Client: What is the target, and how does the starting design sit on it?

Consultant: The target is acetolactate synthase from Dethiosulfovibrio, possibly just one domain of it: MYRRIGVLAQDEPGTMVRIASMVLRRGYDLVSFSAERGREDGLCWCRLEVAEGQERCDRMILQLRRLMETVEVVLFEGASDFERERRSA

The starting design is a 90-residue minibinder: MRETPISVNVRNKGKAHISVEIKVRENDDDPDELEIIVRIREESADGERREREFVLRRRQDKNSSNARRRLARRAFVSVLRAVEDLFFSR

Predicted structure:
Amino acid sequence: MYRRIGVLAQDEPGTMVRIASMVLRRGYDLVSFSAERGREDGLCWCRLEVAEGQERCDRMILQLRRLMETVEVVLFEGASDFERERRSA
Amino acid sequence: MRETPISVNVRNKGKAHISVEIKVRENDDDPDELEIIVRIREESADGERREREFVLRRRQDKNSSNARRRLARRAFVSVLRAVEDLFFSR
């Protein structure tokens, strides 16, 4: 079962790589990474799918929130929530 | 044989959309060697589409399951950095 995490972060050089590197450094099982950048608000919306239990996901969320570029981290409850966020204008 | 693909999808709003699929598998001819397969699909702002595939090879130790995951994650970071460089350099 995959858990889905959204990361809203500053749209700056290195941000996406720092997010991915944090996940890799901590050994999380990342299956999918998606991002929408170039937004007018200067933010990048990143979506991660991980094959991890809830306890490890909760730790990952806390770690992601500590990155200087991170504005918000959310855990999606299901695929439809994840897809609705992607479709928002 | 089980493959553990990692997908990367980055959209640069109003410019381009890049999708990348990364797979790692054993080389059929050399079981101590892993193949990293990177398939890149790019759609330009004008709707033009391009697809490319790269195959990279790396040796593994005898406990290859951890090596597969580690290589896939390294490939993921390298791909993401390349996509980022492309989008920020233009």
């Amino acid at each position: 079962m995959y858990r889905r995490i959204g990361v809203l972060a500053q749209d700056e050089p290195g941000t996406m790589v720092r997010i991915a590197s944090m996940v890799l450094r901590r050994g999380y099982d990342l299956v999918s990474f998606s991002a929408e950048r170039g937004r007018e608000d200067g933010l990048c919306w990143c979506r991660l799918e991980v094959a991890e239990g809830q306890e490890r996901c909760d730790r990952m969320i806390l770690q992601l929130r500590r990155l200087m570029e991170t504005v918000e981290v959310v855990l999606f409850e299901g695929a439809s929530d994840f897809e609705r966020e992607r479709r928002s204008a | 044989m089980r493959e553990t693909p990692i997908s990367v999808n980055v959209r640069n709003k109003g410019k381009a959309h890049i999708s990348v699929e990364i797979k790692v598998r054993e080389n059929d001819d050399d079981p101590d060697e892993l193949e990293i397969i990177v398939r890149i699909r790019e759609e330009s702002a004008d709707g033009e589409r391009r697809e490319r595939e790269f195959v990279l090879r790396r040796r593994q130790d005898k406990n290859s399951s951890n090596a597969r995951r580690r290589l896939a994650r390294r490939a993921f970071v390298s791909v993401l950095r390349a996509v980022e460089d492309l989008f920020f350099s233009r």

All structures here are computed, and every verdict on binding comes from a prediction of the interface rather than a measurement. The binder's first strand runs along the target's edge strand, with S7, N9, R11 and K13 making backbone hydrogen bonds to target V31, F33, A35 and R37. Beside it, the binder's helix covers a nonpolar patch including target M16, V17, A20, L24 and F33. The helix meets target D29 at one end and the D11 to G14 loop at the other.

Client: What happens with V8F in the strand, plus F76Y and V77L in the helix?

Consultant: This mutant scores far below the starting design. Binder V8 only grazes target F33, V77 lightly touches V17, S21 and L24, and F76 rests against A20, L30 and F33. With all three enlarged, the binder cannot be placed reliably. Crowding is plausible, but no single replacement can be blamed.

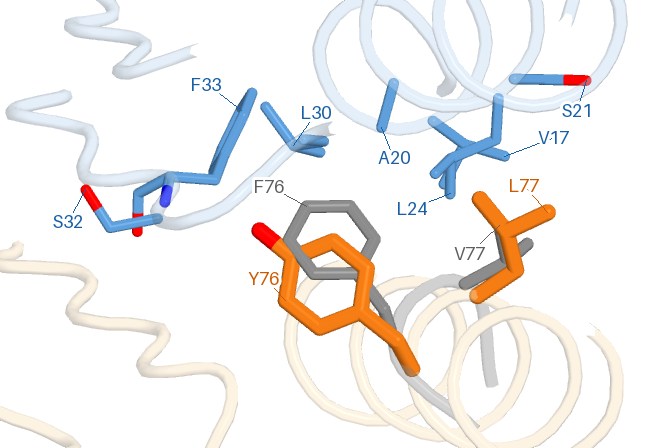
F76Y and V77L near target V17, A20, L24 and F33, with old side chains gray, new ones orange and target residues blue. The close-ups each come from a single predicted structure, whose polar contacts are dashed; the discussion ignores those that don't recur across predictions.

Client: And F76Y alone?

Consultant: The predicted effect is strongly negative, with no trustworthy pose. Tyrosine adds only a hydroxyl, but the ring sits among nonpolar target A20, L30 and F33, where that group probably lacks room or a hydrogen-bond partner.

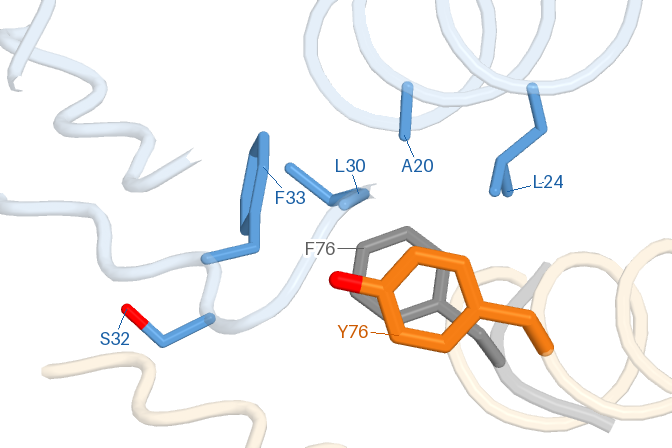
F76Y with target A20, L24, L30 and F33.

Client: How about N12M at the strand's end, with F88Y at the helix's end?

Consultant: Predicted binding is greatly reduced. Binder N12 hydrogen-bonds to target R37, while F88 lies against D11, E12, P13 and R37. The mutant's placement is uncertain. Methionine cannot reproduce asparagine's side-chain hydrogen bonding, which may matter, though this pair doesn't separate the two effects.

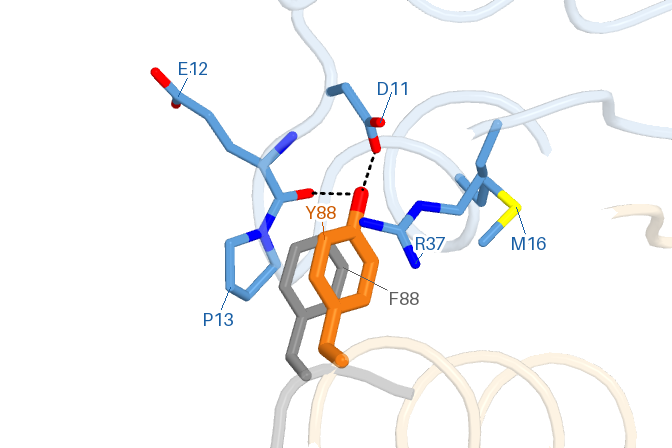
F88Y with target D11, E12, P13 and R37.

Client: What does F76D do?

Consultant: It scores far below the current lead, still the starting design, and has no dependable pose. Aspartate removes the ring and brings a charge to target A20, L30 and F33. Together with the tyrosine result, this suggests a pocket intolerant of polar groups.

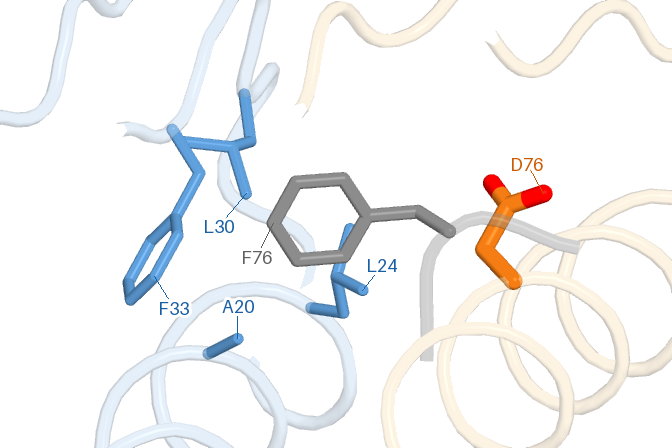
F76D with target A20, L24, L30 and F33.

Client: What about N9Y, in the middle of the strand?

Consultant: The predicted effect is large and negative. Binder N9 pairs with the backbone of target F33 and A35 and leans on S34. Tyrosine could in principle keep those backbone bonds, yet no clear pose emerges. Its ring may suit the space beside S34 less well than a small polar side chain.

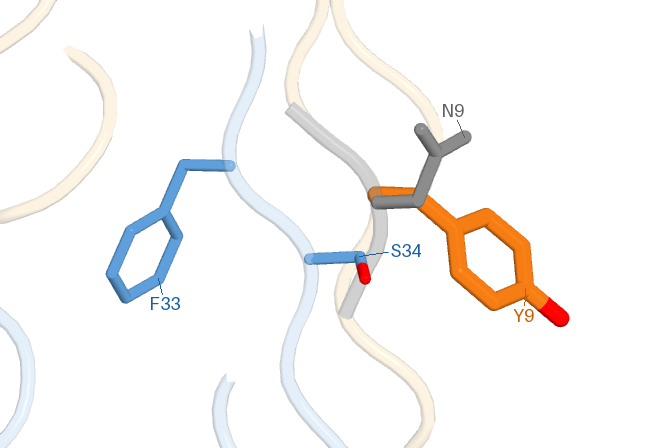
N9Y with target F33 and S34.

Client: And R69E, in the helix?

Consultant: Predicted binding is reduced. Binder R69 forms a salt bridge with target D29, and the mutant cannot be positioned with confidence. Glutamate puts like charges together, so attraction probably turns into repulsion.

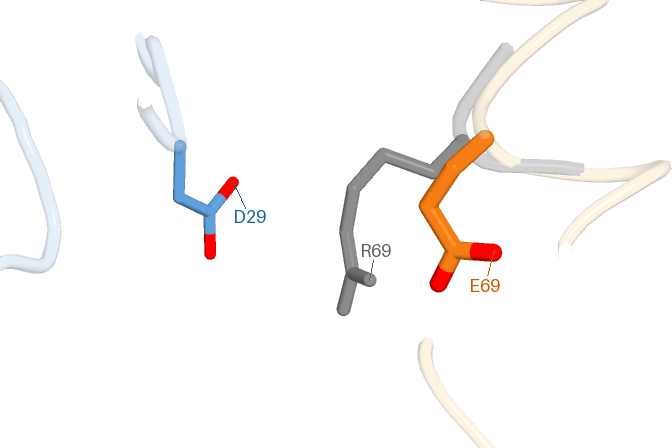
R69E with target D29.

Client: How does E84Q fare, farther along the helix?

Consultant: It scores below the current lead. Binder E84 touches target P13, G14 and M16 and hydrogen-bonds to the G14 backbone. Glutamine lies against M16 and V17 instead, giving up that bond and P13. Binder F88 also loses target D11, while binder K13 gains G38. Losing hold of the loop may be the cost.

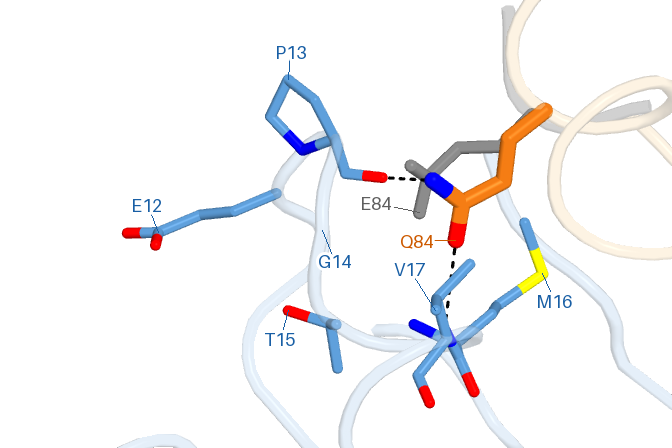
E84Q with target P13, G14, M16 and V17.

Client: Suppose N9L is combined with E84R?

Consultant: Predicted binding is sharply reduced, and the pose becomes unreliable. Leucine removes the polar group beside target S34. Arginine brings length and opposite charge to where glutamate accepts a hydrogen bond from target G14. Either could be responsible.

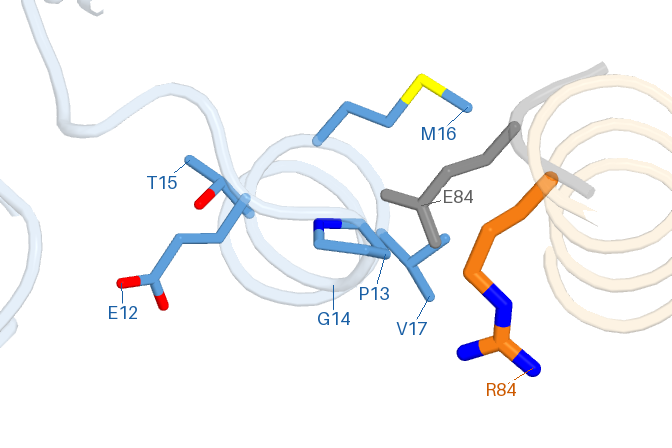
E84R with target P13, G14 and M16.

Client: What comes of V10W, in the strand?

Consultant: The predicted effect is negative. Binder V10 nestles against target M16, whereas tryptophan yields no convincing arrangement. Its double ring is probably too big for a space valine fills.

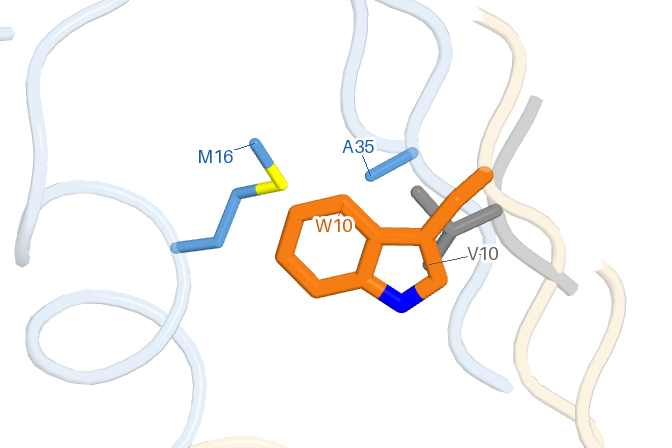
V10W with target M16 and A35.

Client: And P5L, near the strand's beginning?

Consultant: This mutant scores above the starting design and becomes the current lead. Proline and leucine both merely brush target V31, so contacts don't explain the gain. Leucine might favor a more regular strand, but that is conjecture.

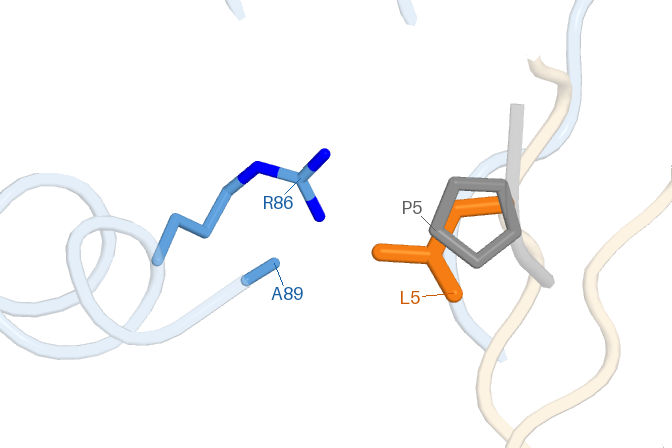
P5L with target R86 and A89.

Client: With L5 kept, what do R11P and E84F do?

Consultant: Predicted binding is heavily reduced, leaving no credible pose. Binder R11 makes backbone hydrogen bonds with target A35 and R37, and proline lacks the amide hydrogen that such pairing uses. Phenylalanine cannot keep E84's bonds to the target backbone, here at G14 and M16, and adds bulk. Their shares are unknown.

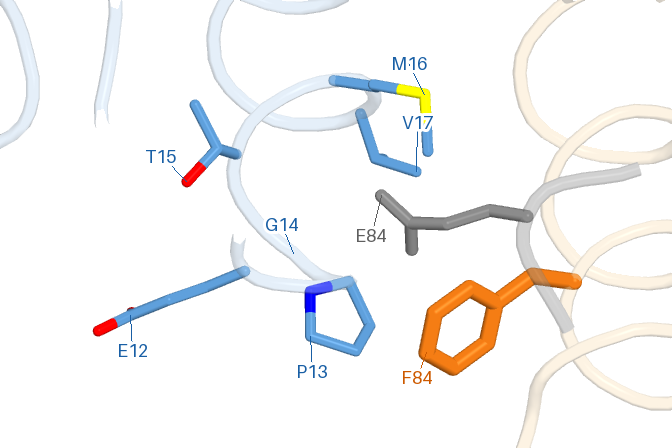
E84F with target P13, G14 and M16.

Client: What about R73K, in the helix?

Consultant: Predicted binding is essentially unchanged, so R73 stays. Lysine keeps the contact with target L24 but drops the hydrogen bond to the Y28 backbone, suggesting that bond is dispensable. Binder K13 meanwhile trades target E36 for G38.

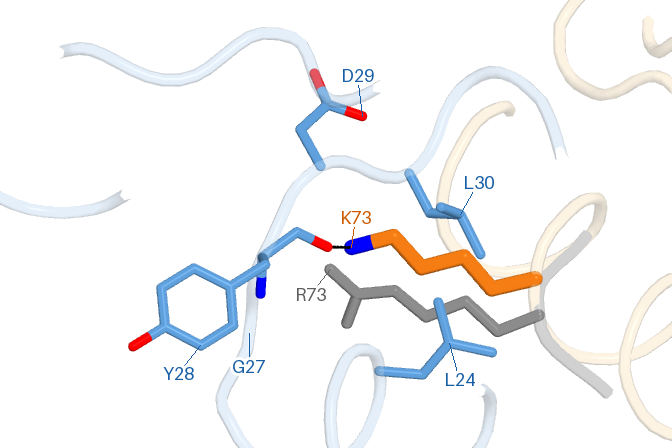
R73K with target L24 and Y28.

Client: And V10P?

Consultant: It scores far below the current lead. Valine's contact with target M16 disappears, proline finds no consistent partner, and the binder adopts a different pose. Proline probably distorts the pairing strand. Like tryptophan, it seems a poor match for a position suited to a compact, strand-forming residue.

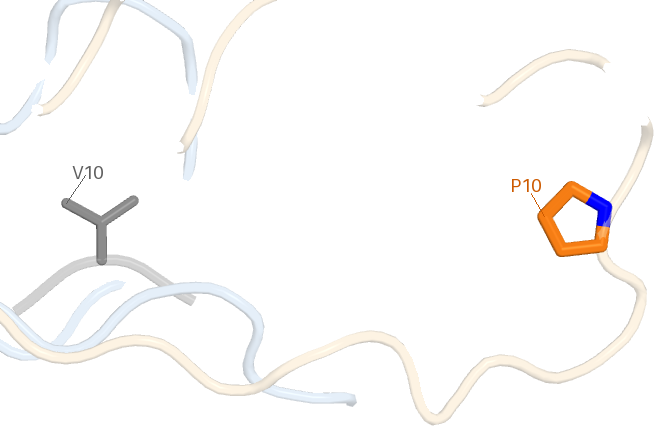
V10P, with the old binder laid onto the new pose and no target residue close enough to draw.

Client: What is the outcome for E84V with F88Y?

Consultant: The predicted effect is strongly positive, making this the current lead. Valine gives up glutamate's hydrogen bonds but keeps target P13 and M16, both suited to a small nonpolar neighbor. Glutamine also lacked the G14 bond, but stayed polar and lost P13. Tyrosine keeps phenylalanine's contacts and adds a hydrogen bond to target D11, although binder F87 loses R37.

Neither replacement appears alone, so they share the credit. F88Y also featured in the low-scoring N12M mutant, which casts suspicion on methionine, though the backgrounds differ.

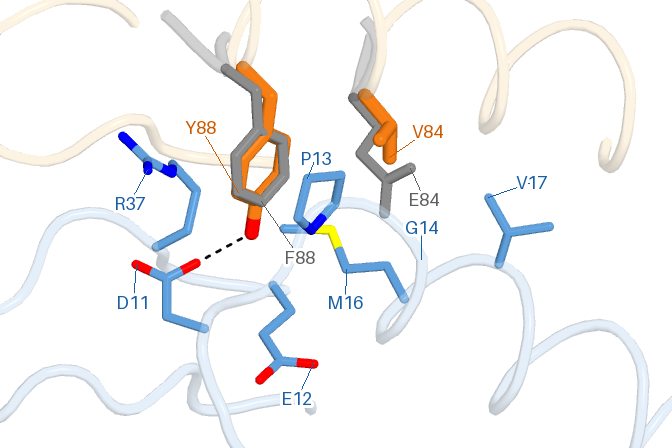
E84V and F88Y with target D11, P13, M16 and R37.

Client: Carrying those forward, what does R11A do?

Consultant: Predicted binding stays about the same, and R11 is retained. Alanine preserves the backbone bonds to target A35 and R37 and still touches E36. This position apparently contributes mainly through its backbone, which alanine keeps and proline would alter.

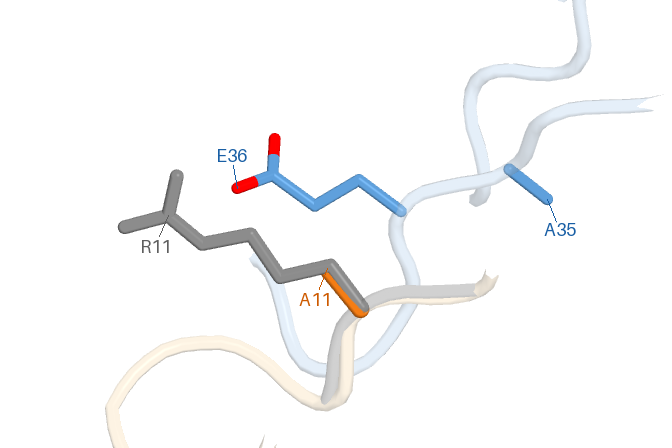
R11A with target A35 and E36.

Client: How about V8L, S65R and R69K together?

Consultant: Predicted binding is improved, and this mutant becomes the current lead. Leucine settles against target F33, which valine only grazed, while binder L80 loses that contact. R69 has only slight contact with target D29 in the preceding lead, whereas lysine forms a salt bridge. Neither serine nor arginine at binder position 65 engages the target consistently. The packing and charge pairing may both help, but neither is isolated.

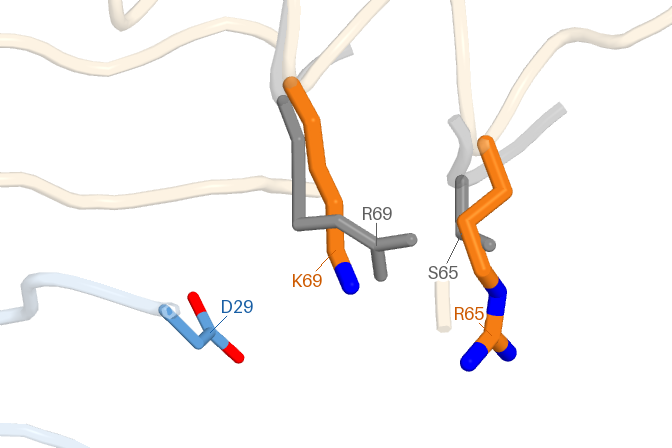
R69K and S65R with target D29.

Client: Which design is best overall?

Consultant: That last mutant, carrying P5L, V8L, S65R, R69K, E84V and F88Y. It scores far above the start, with a confidently predicted interface: MRETLISLNVRNKGKAHISVEIKVRENDDDPDELEIIVRIREESADGERREREFVLRRRQDKNSRNARKRLARRAFVSVLRAVVDLFYSR

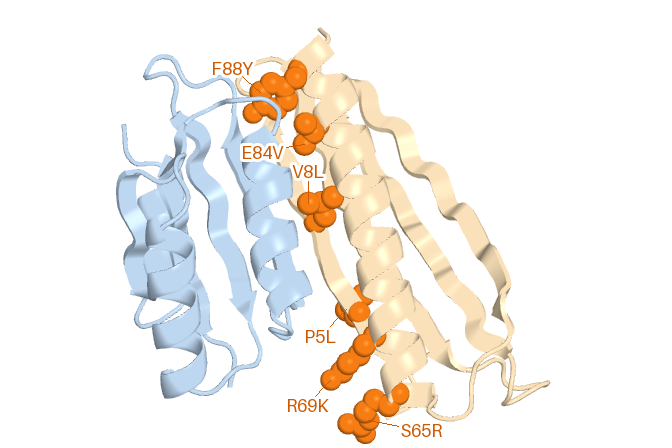
The whole final complex, with the target pale blue, the binder pale orange and side chains that differ from the start as orange spheres.

Client: So what does this target want from a binder?

Consultant: The predictions favor an unbroken strand, binder positions 7 to 13, pairing with target V31 to R37. Along it, they favor asparagine at 9 and probably 12, a compact nonpolar residue at 10 and, tentatively, leucine at 8. Position 11 can do without its long side chain.

On the helix, they favor phenylalanine at 76 against the nonpolar patch, with L80 and R81 touching target V17, and a positive charge at 69 facing target D29. Arginine or lysine serves at 73. Valine at 84 together with tyrosine at 88 suits target M16 and the D11 to P13 loop. Leucine at 5 is also favored, for unclear reasons.

The predictions argue against proline within the pairing stretch, large rings at 9 or 10, polar groups at 76, a negative charge at 69 and glutamine at 84.